Designing a nanobody against a Haemophilus tetratricopeptide repeat protein

The target, a Haemophilus tetratricopeptide repeat protein or one domain of it: SFQSTAWADTLEQQFQQGLTAYEQSDYQTAFKLWLPVAEQGYAEAKFNLSVMYAKGQGVKQDDVEAVKWYRKAAEQGVANAQVILGFSYLLGKGVQVNKSLAKEWFGKACD

The starting nanobody, numbered sequentially along its chain: EVQLVESGGGVVQPGGSLRLSCVASRIKLSDRIIAWYRQTPGNQRDWLATILGLGITFYADSVKGRFTVSRDNAKNTVYLQMNSLRPEDTALYYCRDLLRGYWGQGTLVTVSS

Predicted starting complex, target first:
Amino acid sequence: SFQSTAWADTLEQQFQQGLTAYEQSDYQTAFKLWLPVAEQGYAEAKFNLSVMYAKGQGVKQDDVEAVKWYRKAAEQGVANAQVILGFSYLLGKGVQVNKSLAKEWFGKACD
Amino acid sequence: EVQLVESGGGVVQPGGSLRLSCVASRIKLSDRIIAWYRQTPGNQRDWLATILGLGITFYADSVKGRFTVSRDNAKNTVYLQMNSLRPEDTALYYCRDLLRGYWGQGTLVTVSS
Repeated sequence: SFQSTAWADTLEQQFQQGLTAYEQSDYQTAFKLWLPVAEQGYAEAKFNLSVMYAKGQGVKQDDVEAVKWYRKAAEQGVANAQVILGFSYLLGKGVQVNKSLAKEWFGKACD
Repeated sequence: EVQLVESGGGVVQPGGSLRLSCVASRIKLSDRIIAWYRQTPGNQRDWLATILGLGITFYADSVKGRFTVSRDNAKNTVYLQMNSLRPEDTALYYCRDLLRGYWGQGTLVTVSS
């Protein structure tokens, strides 16, 4: 039967299945499972996709795409993503260097 | 009570290597953003390296290529591998839970011939 709690359980189940795959280095499966979860707004999945792009795990390495997903997770308050976005602006990784924005994002991570 | 403890410091000749360890009580380091800093007498602590979730790392220019930060979740330990050590690397080394502000007590590294 279709219920709202069944949908939420399925989303969390799919997230956890992606984590299991990731821990076994099955990055193609992890990416396939996490992408739709992230597109549905799950902040931790957005963060995990951003790392996969940053490291080239299951997808071609791409710092610009990684920053795109880091930003989405950071806007939802994921502290790891906020710190990484700060370093990305500090070091010019996937974005142009901007020390003011770096400081701003580091500050948000401490909130 | 959370406490971070550094170890692995010692005396080493220029060009040598050391591996520092950071362990914690009562928290899982895999859930934390852990950074390494160092301090010489009379100076502020200098940031060296940070490790974040799923193994993303960043390094200060002064140590990039020589130092590597890593994490062993099974041992609840963060490491700093220091290669090609120079006399200017002589310092007290600290790990820090970056967002919560916890510091360890430090481990001394001396690089001299």

Every structure and outcome here is a computed prediction, with no laboratory measurement behind it.

Trial 1. The change p.Leu98Gly removes a CDR3 side chain that only grazes the target's Val83. The variant is expected to be a weaker binder, and the starting design remains the running best. Gly98 makes just a faint contact with the target's Cys110. So little contact is lost that the cause may lie in the loop itself, which glycine makes more flexible.

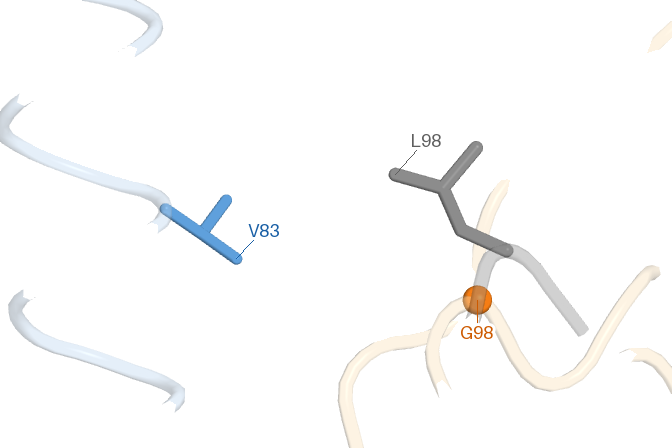
The change p.Leu98Gly near Val83, with the old side chain in gray, the new one in orange and target residues in blue. Throughout, dashed lines are the polar contacts of just the one model drawn; some don't hold up in repeat predictions, and the text doesn't count them.

Trial 2. In CDR2, p.Phe58Trp enlarges a ring that rests against the target's Ile84, Phe87 and Leu91. The modelled interface deteriorates sharply, so Phe58 stays. No reliable binding arrangement emerges for the variant. Tryptophan is also aromatic, but its double ring is probably too large for this hydrophobic patch.

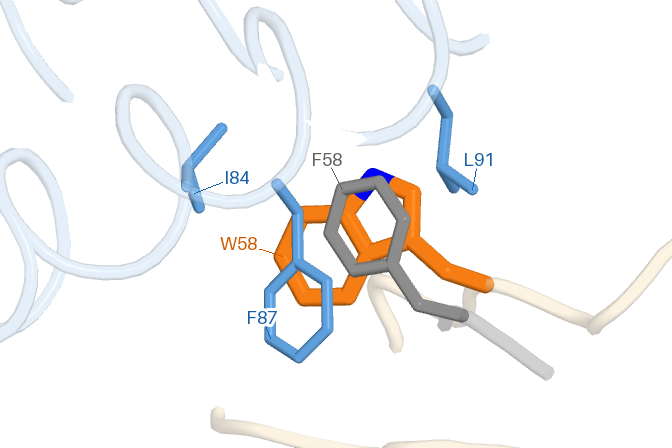
The change p.Phe58Trp beside the target's Ile84, Phe87 and Leu91.

Trial 3. The CDR1 residue Ile33 lies against the target's Asn80 and Val83, and p.Ile33Leu swaps it for its isomer. This variant is predicted to bind far more weakly and is dropped. Leu33 touches the same two residues, while the binder's Gly53 loses a backbone hydrogen bond to Asn80. Moving the side chain's branch one carbon outward may disturb the fit of neighboring CDR2.

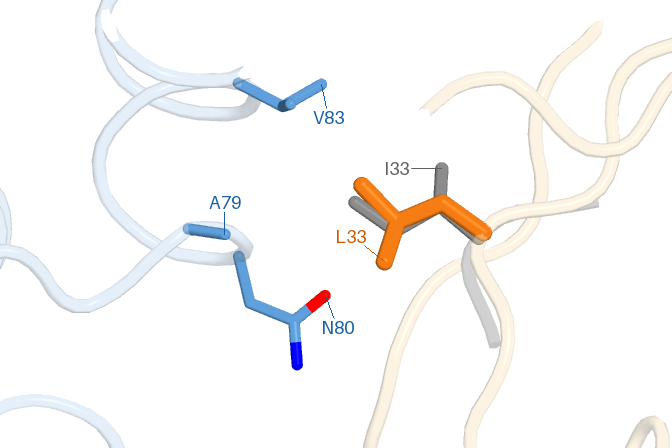
The change p.Ile33Leu with the target's Ala79, Asn80 and Val83.

Trial 4. Three CDR2 changes come together: p.Leu54Glu, p.Ile56Leu and p.Phe58Leu. Leu54 contacts the target's Tyr22, Asn48 and Val51, and its backbone hydrogen-bonds to Lys55. Ile56 meets the target's Val51, Lys55 and Ile84, while Phe58 covers Ile84, Phe87 and Leu91. The variant is expected to be a much weaker binder, and none of the changes is kept. Its placement on the target is uncertain. Burying a charge at 54 or losing the ring at 58 could each be costly, but the three effects cannot be separated.

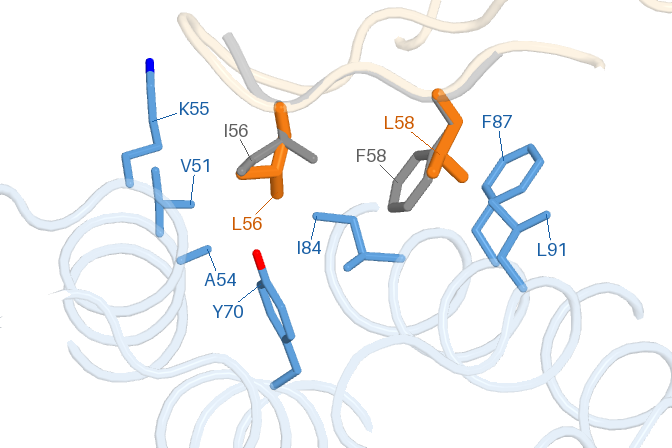
The changes p.Ile56Leu and p.Phe58Leu, overlaid on the earlier design's pose, near the target's Val51, Lys55, Ile84, Phe87 and Leu91.

Trial 5. With p.Thr50Ile, a small polar CDR2 residue touching the target's Phe87 becomes larger and wholly hydrophobic. The modelled interface deteriorates, and threonine is retained. Ile50 still touches Phe87 and gains no other partner. The contacts do not explain the result, though space here may be limited.

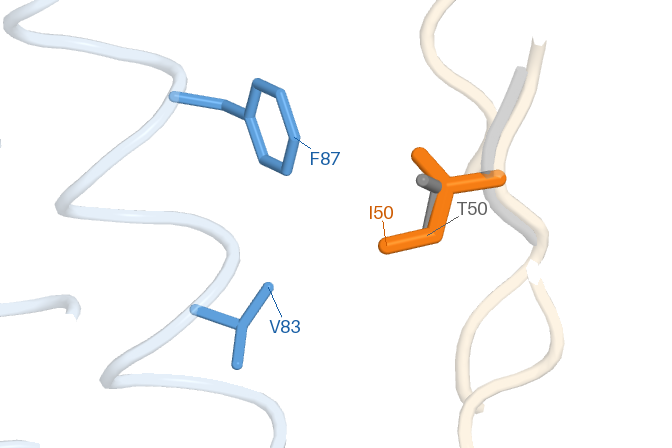
The change p.Thr50Ile next to the target's Val83 and Phe87.

Trial 6. This trial combines p.Ile33Gln, p.Leu52Trp and p.Leu99Val, one change in each CDR. On the target, Ile33 touches Asn80 and Val83, Leu52 touches Val83 and Ile84, and Leu99 touches Ala109. The combination is predicted to bind much more weakly and is set aside. It has no dependable position on the target. A polar amide and a bulky ring may both suit the surface around Val83 poorly, although neither is tested alone.

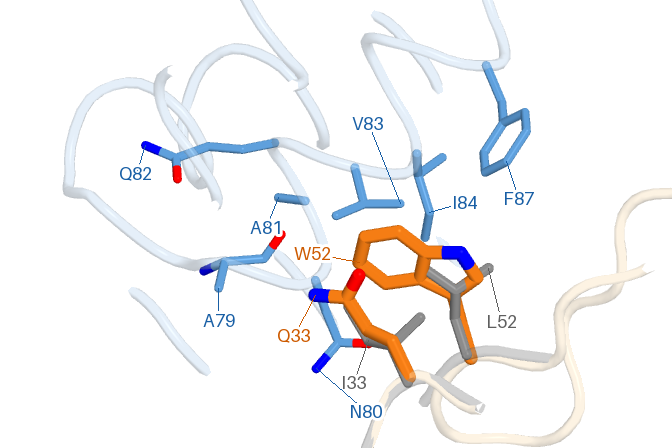
The changes p.Leu52Trp and p.Ile33Gln, superimposed on the earlier design's pose, around the target's Asn80, Val83 and Ile84.

Trial 7. The change p.Phe58Tyr adds a hydroxyl to the ring that contacts the target's Ile84, Phe87 and Leu91. The result is expected to be a weaker binder, so the running best is unchanged. Tyr58 keeps all three partners. Its hydroxyl finds no hydrogen bond on the target, and may pay for shedding water while gaining nothing in return.

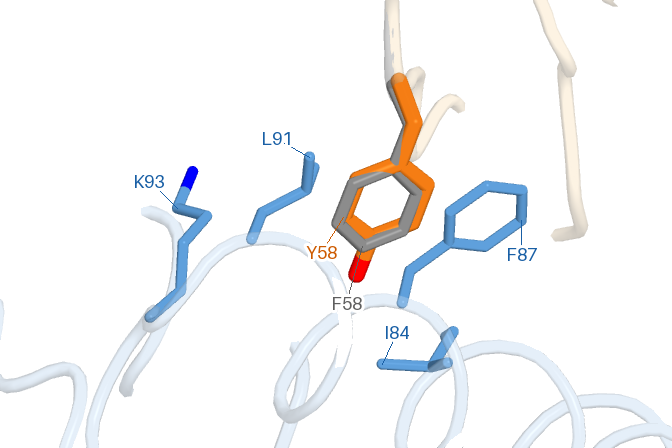
The change p.Phe58Tyr among the target's Ile84, Phe87, Leu91 and Lys93.

Trial 8. Here p.Ile56Val, p.Phe58Tyr and p.Leu99Arg are made together. Ile56 reaches the target's Val51, Lys55 and Ile84, Phe58 sits on its Ile84, Phe87 and Leu91, and Leu99 meets its Ala109. Binding is predicted to be weaker, and all three are discarded. Val56 loses Lys55, Tyr58 loses Ile84, and Arg99 touches the target's Ala79 instead of Ala109. The binder's Ile33 also reaches Ala79, while its Thr50 leaves Phe87. Tyrosine alone gave a similar decline in trial 7, so this says little against the other two changes.

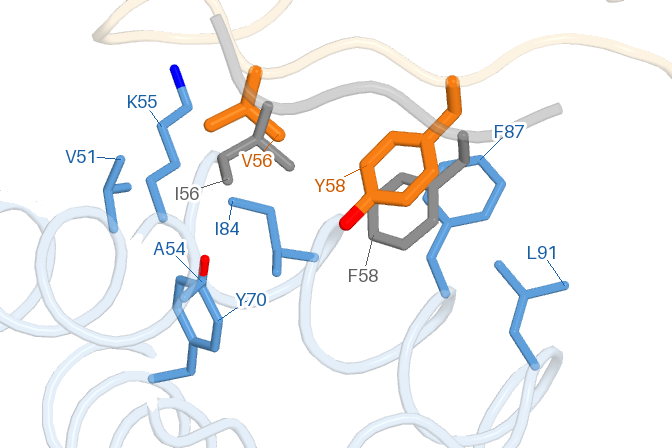
The changes p.Ile56Val and p.Phe58Tyr near the target's Val51, Lys55, Ile84, Phe87 and Leu91.

Trial 9. The change p.Thr50Met puts a long, flexible side chain where threonine meets the target's Phe87. The modelled interface deteriorates severely, and Thr50 stays. The variant cannot be placed on the target with confidence. Together with trial 5, this suggests a cramped position where added hydrophobic bulk gets in the way.

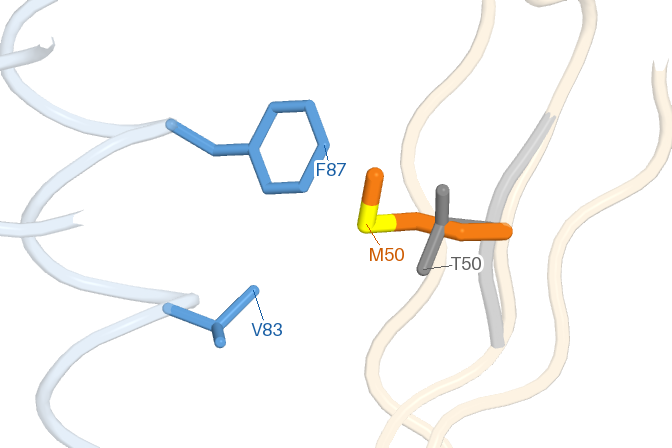
The change p.Thr50Met, laid over the earlier design's pose, by the target's Val83 and Phe87.

Trial 10. In p.Leu52Val, a CDR2 side chain lying against the target's Val83 and Ile84 is shortened by one carbon. The variant is predicted to bind more tightly and becomes the running best. Val52 touches Asn80 and Ile84, and the binder's Leu99 now reaches Val83. The smaller residue probably lets the loops settle more comfortably against this helix. The backbone hydrogen bond from the binder's Gly53 to Asn80 disappears, so its loss alone is unlikely to explain trial 3.

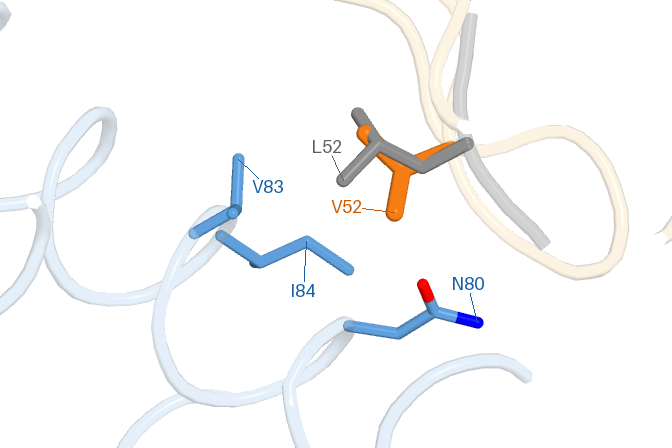
The change p.Leu52Val against the target's Asn80, Val83 and Ile84.

Trial 11. The changes p.Leu54Ile, p.Gly55Arg and p.Phe58Leu all fall in CDR2. Leu54 engages the target's Tyr22, Asn48, Val51 and Lys55, Gly55 only brushes Lys55, and Phe58 spans Ile84, Phe87 and Leu91. A much weaker binder is expected, and the trial 10 design stands. Arg55 lies against Tyr22 and hydrogen-bonds to it, and the binder's framework Trp47 gains Leu91. However, Ile54 holds no consistent contact, Leu58 keeps only Phe87, and the binder's Ile56 loses Lys55. The gains seem too small to offset loosening two hydrophobic anchors.

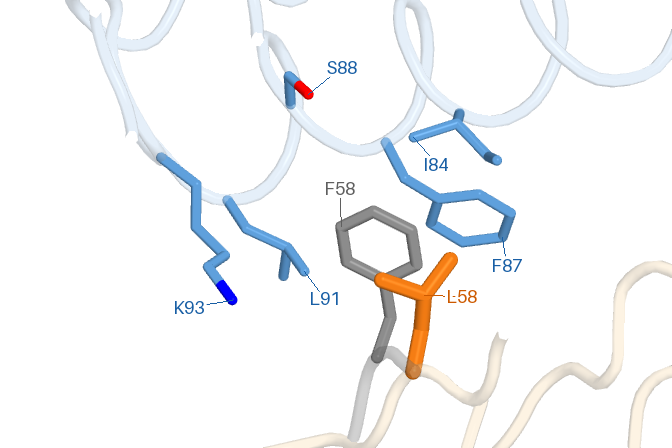
The change p.Phe58Leu facing the target's Ile84, Phe87 and Leu91.

Trial 12. This variant carries p.Gly53Pro, p.Thr57Ile and p.Leu99Ile. Gly53 lightly touches the target's Phe47 and Asn80, Thr57 skims its Lys93, and Leu99 contacts its Val83 and Ala109. The modelled interface is essentially unchanged, and the changes are not adopted. Pro53 rests on Asn80 as the binder's Val52 leaves it, Ile57 has no lasting target contact, and Ile99 trades Ala109 for Ala79 while keeping Val83. Contacts are mostly exchanged, which may explain the even result.

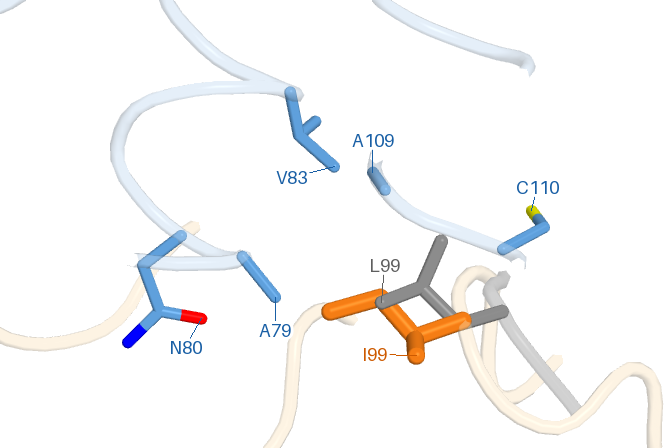
The change p.Leu99Ile near the target's Ala79, Val83 and Ala109.

Trial 13. The changes are p.Leu54Ser, p.Ile56Val and p.Tyr59Leu, all in CDR2. Leu54 contacts the target's Tyr22, Asn48, Val51 and Lys55, Ile56 contacts its Val51, Lys55 and Ile84, and Tyr59 just reaches its Leu91. The variant is predicted to bind far more weakly and is not carried forward. Ser54 keeps Val51 and the backbone hydrogen bond to Lys55 but loses Tyr22 and Asn48. Val56 loses Ile84, and Leu59 remains marginal. The binder's Trp47 and Phe58 gain Leu91 and Lys93, respectively. Losing leucine's bulk at 54 is a plausible cause, though it is not isolated.

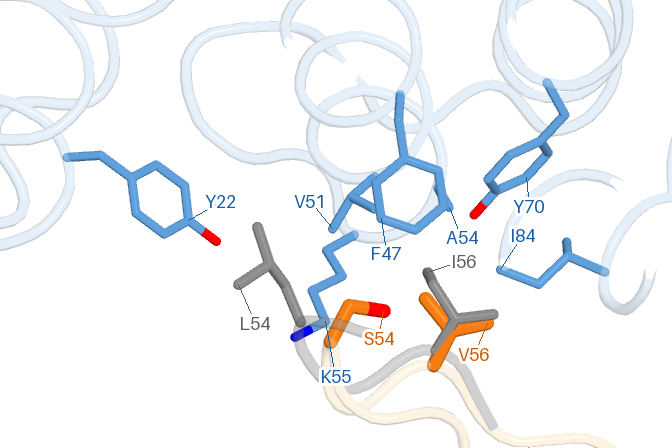
The changes p.Leu54Ser and p.Ile56Val near the target's Tyr22, Val51, Lys55 and Ile84.

Trial 14. With p.Phe58Ile, a branched aliphatic side chain replaces the ring lying over the target's Ile84, Phe87 and Leu91. The modelled interface deteriorates greatly, so phenylalanine remains. Ile58 reaches only Phe87, and the binder's Leu54 loses its backbone hydrogen bond to Lys55. Hydrophobicity alone appears insufficient: a flat ring of phenylalanine's size seems needed to span the patch and steady the loop.

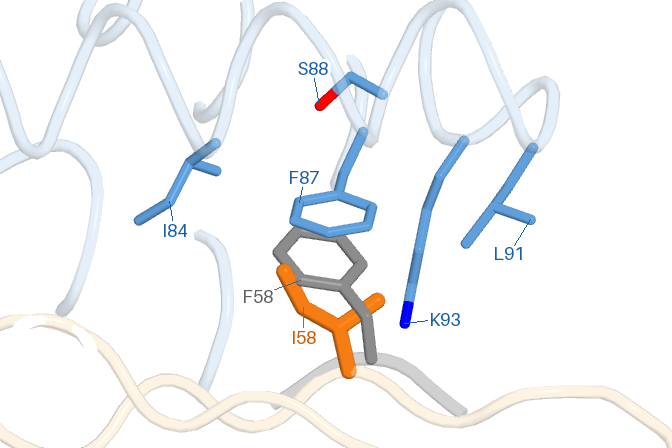
The change p.Phe58Ile opposite the target's Ile84, Phe87 and Leu91.

Trial 15. The change p.Gly53Leu adds a side chain where CDR2 makes only glancing contact with the target's Phe47 and Asn80. This design is expected to be a stronger binder and takes over as the running best. Leu53 sits firmly against both residues. It probably fills space that glycine leaves empty, covering the nonpolar ring of Phe47, which Pro53 did not engage in trial 12.

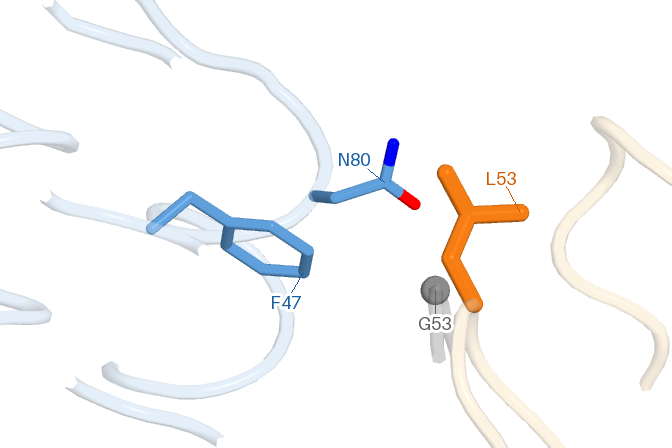
The change p.Gly53Leu beside the target's Phe47 and Asn80.

Trial 16. The change p.Ile33Leu returns, now alongside Val52 and Leu53, with Ile33 still touching the target's Asn80 and Val83. The variant is predicted to bind much more weakly, and isoleucine is kept. Leu33 retains both partners, but the binder's Leu99 loses Val83. In two backgrounds, then, leucine costs a neighboring loop a contact, suggesting that isoleucine's shape helps the loops fit together.

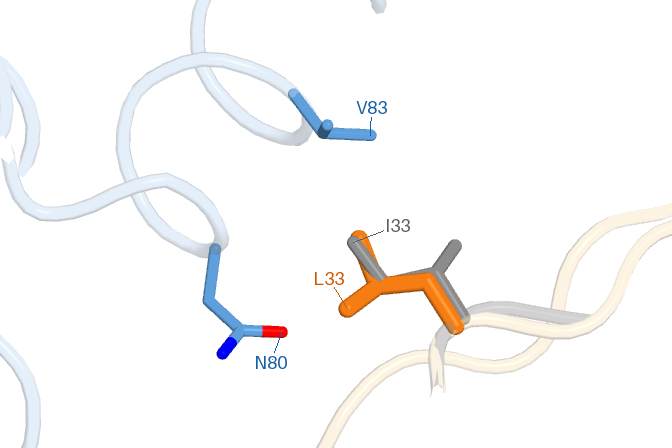
The change p.Ile33Leu at the target's Asn80 and Val83.

Trial 17. In p.Val52Arg, a long, positively charged residue replaces the valine tucked against the target's Asn80 and Ile84. The variant is expected to be a far weaker binder and is dropped. No trustworthy arrangement of the complex is found. A site that prefers valine to leucine probably has little room for arginine, and neither target residue offers a negative charge to pair with it.

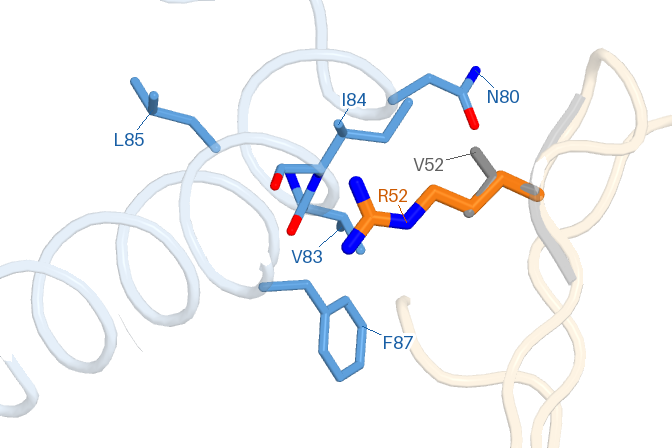
The change p.Val52Arg, placed on the earlier design's pose, near the target's Asn80, Val83 and Ile84.

Trial 18. This trial joins p.Gly55Asp and p.Ile56Val in CDR2 with p.Leu98Phe in CDR3. Gly55 grazes the target's Lys55, Ile56 contacts its Val51, Lys55 and Ile84, and Leu98 by now rests on its Phe87. The modelled interface improves, and all three changes enter the running best. Asp55 forms a backbone hydrogen bond to Lys55, while Val56 keeps Val51 and Ile84 but lets go of Lys55. Phe98 spreads across the target's Val83, Phe87 and Phe106, and the binder's Leu54 picks up contacts with Phe47 and Asn48. The broader aromatic contact, the hydrogen bond and a negative charge near lysine could all help, but no single change can be credited.

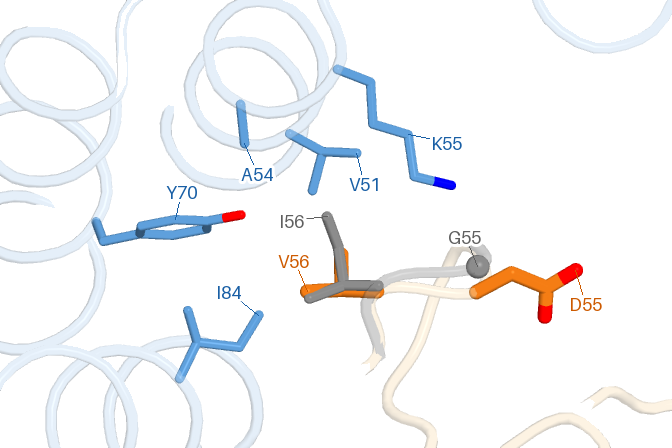
The changes p.Ile56Val and p.Gly55Asp near the target's Val51, Lys55 and Ile84.

Trial 19. The changes p.Val52Leu, p.Leu53Pro and p.Phe98Met are applied together. On the target, Val52 touches Asn80 and Ile84, Leu53 touches Phe47 and Asn80, and Phe98 touches Val83, Phe87 and Phe106. Binding is predicted to be much weaker, so the running best holds. Leu52 adds Val83, but Pro53 loses Phe47 and Met98 loses Val83. The binder's Leu54 also leaves Phe47, and its Leu99 leaves Val83. Undoing the changes of trials 10 and 15 likely contributes, while methionine's share is unknown.

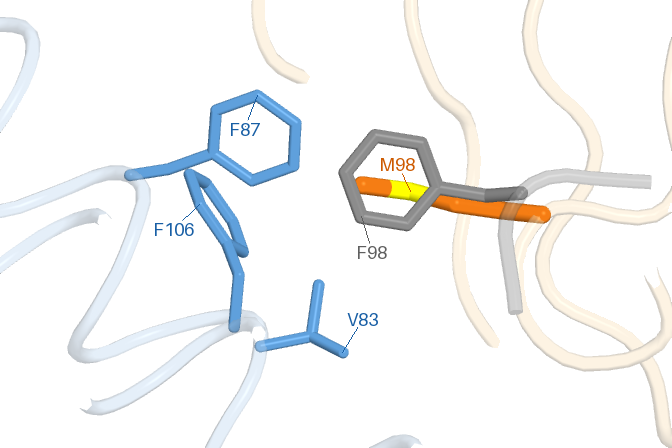
The change p.Phe98Met with the target's Val83, Phe87 and Phe106.

The overall best design comes from trial 18 and carries p.Leu52Val, p.Gly53Leu, p.Gly55Asp, p.Ile56Val and p.Leu98Phe. It is predicted to bind far more tightly than the starting nanobody, and its interface is modelled with confidence.

Its sequence: EVQLVESGGGVVQPGGSLRLSCVASRIKLSDRIIAWYRQTPGNQRDWLATIVLLDVTFYADSVKGRFTVSRDNAKNTVYLQMNSLRPEDTALYYCRDFLRGYWGQGTLVTVSS

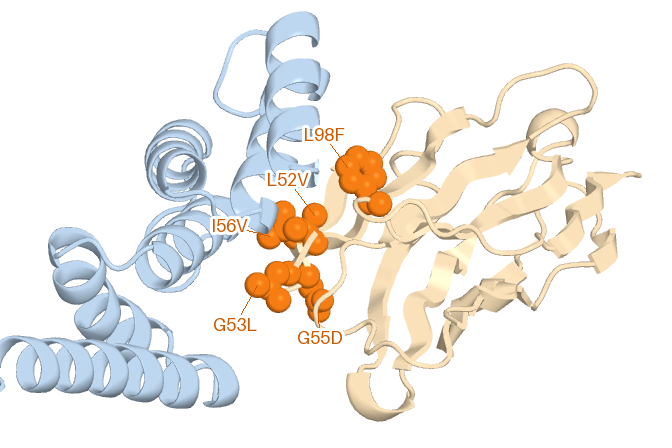
The whole final complex, with the target in pale blue, the binder in pale orange and side chains that differ from the start as orange spheres.

The predictions favor a binder that covers this target's helices with closely fitted, mostly hydrophobic side chains, chiefly from CDR2. Phenylalanine at 58 spans the target's Ile84, Phe87 and Leu91 and reaches Lys93 in a loop. Compact valine at 52 suits Asn80 and Ile84, leucine at 53 covers Phe47 and Asn80, and isoleucine at 33 fits Asn80 and Val83. The binder's small Thr50 and framework Trp47 border the target's Phe87.

Other preferences rest on combined changes and are less certain. Leucine at 54 lies among the target's Tyr22, Phe47, Asn48 and Val51, and the backbone at 54 and at the binder's Asp55 hydrogen-bonds to Lys55. Valine at 56 is enough to reach Val51 and Ile84. From CDR3, an aromatic ring at 98 covers Val83, Phe87 and Phe106, beside an aliphatic residue at 99 that meets Val83 and Ala109.

The predictions argue against added bulk at 50, large or charged residues at 52, leucine at 33, glycine at 98, and every replacement tried for Phe58. Each variant that replaced Leu54 also fared badly, though always with other changes present. Overall, they favor filling unoccupied space at the interface while preserving the shapes of the side chains that already fit.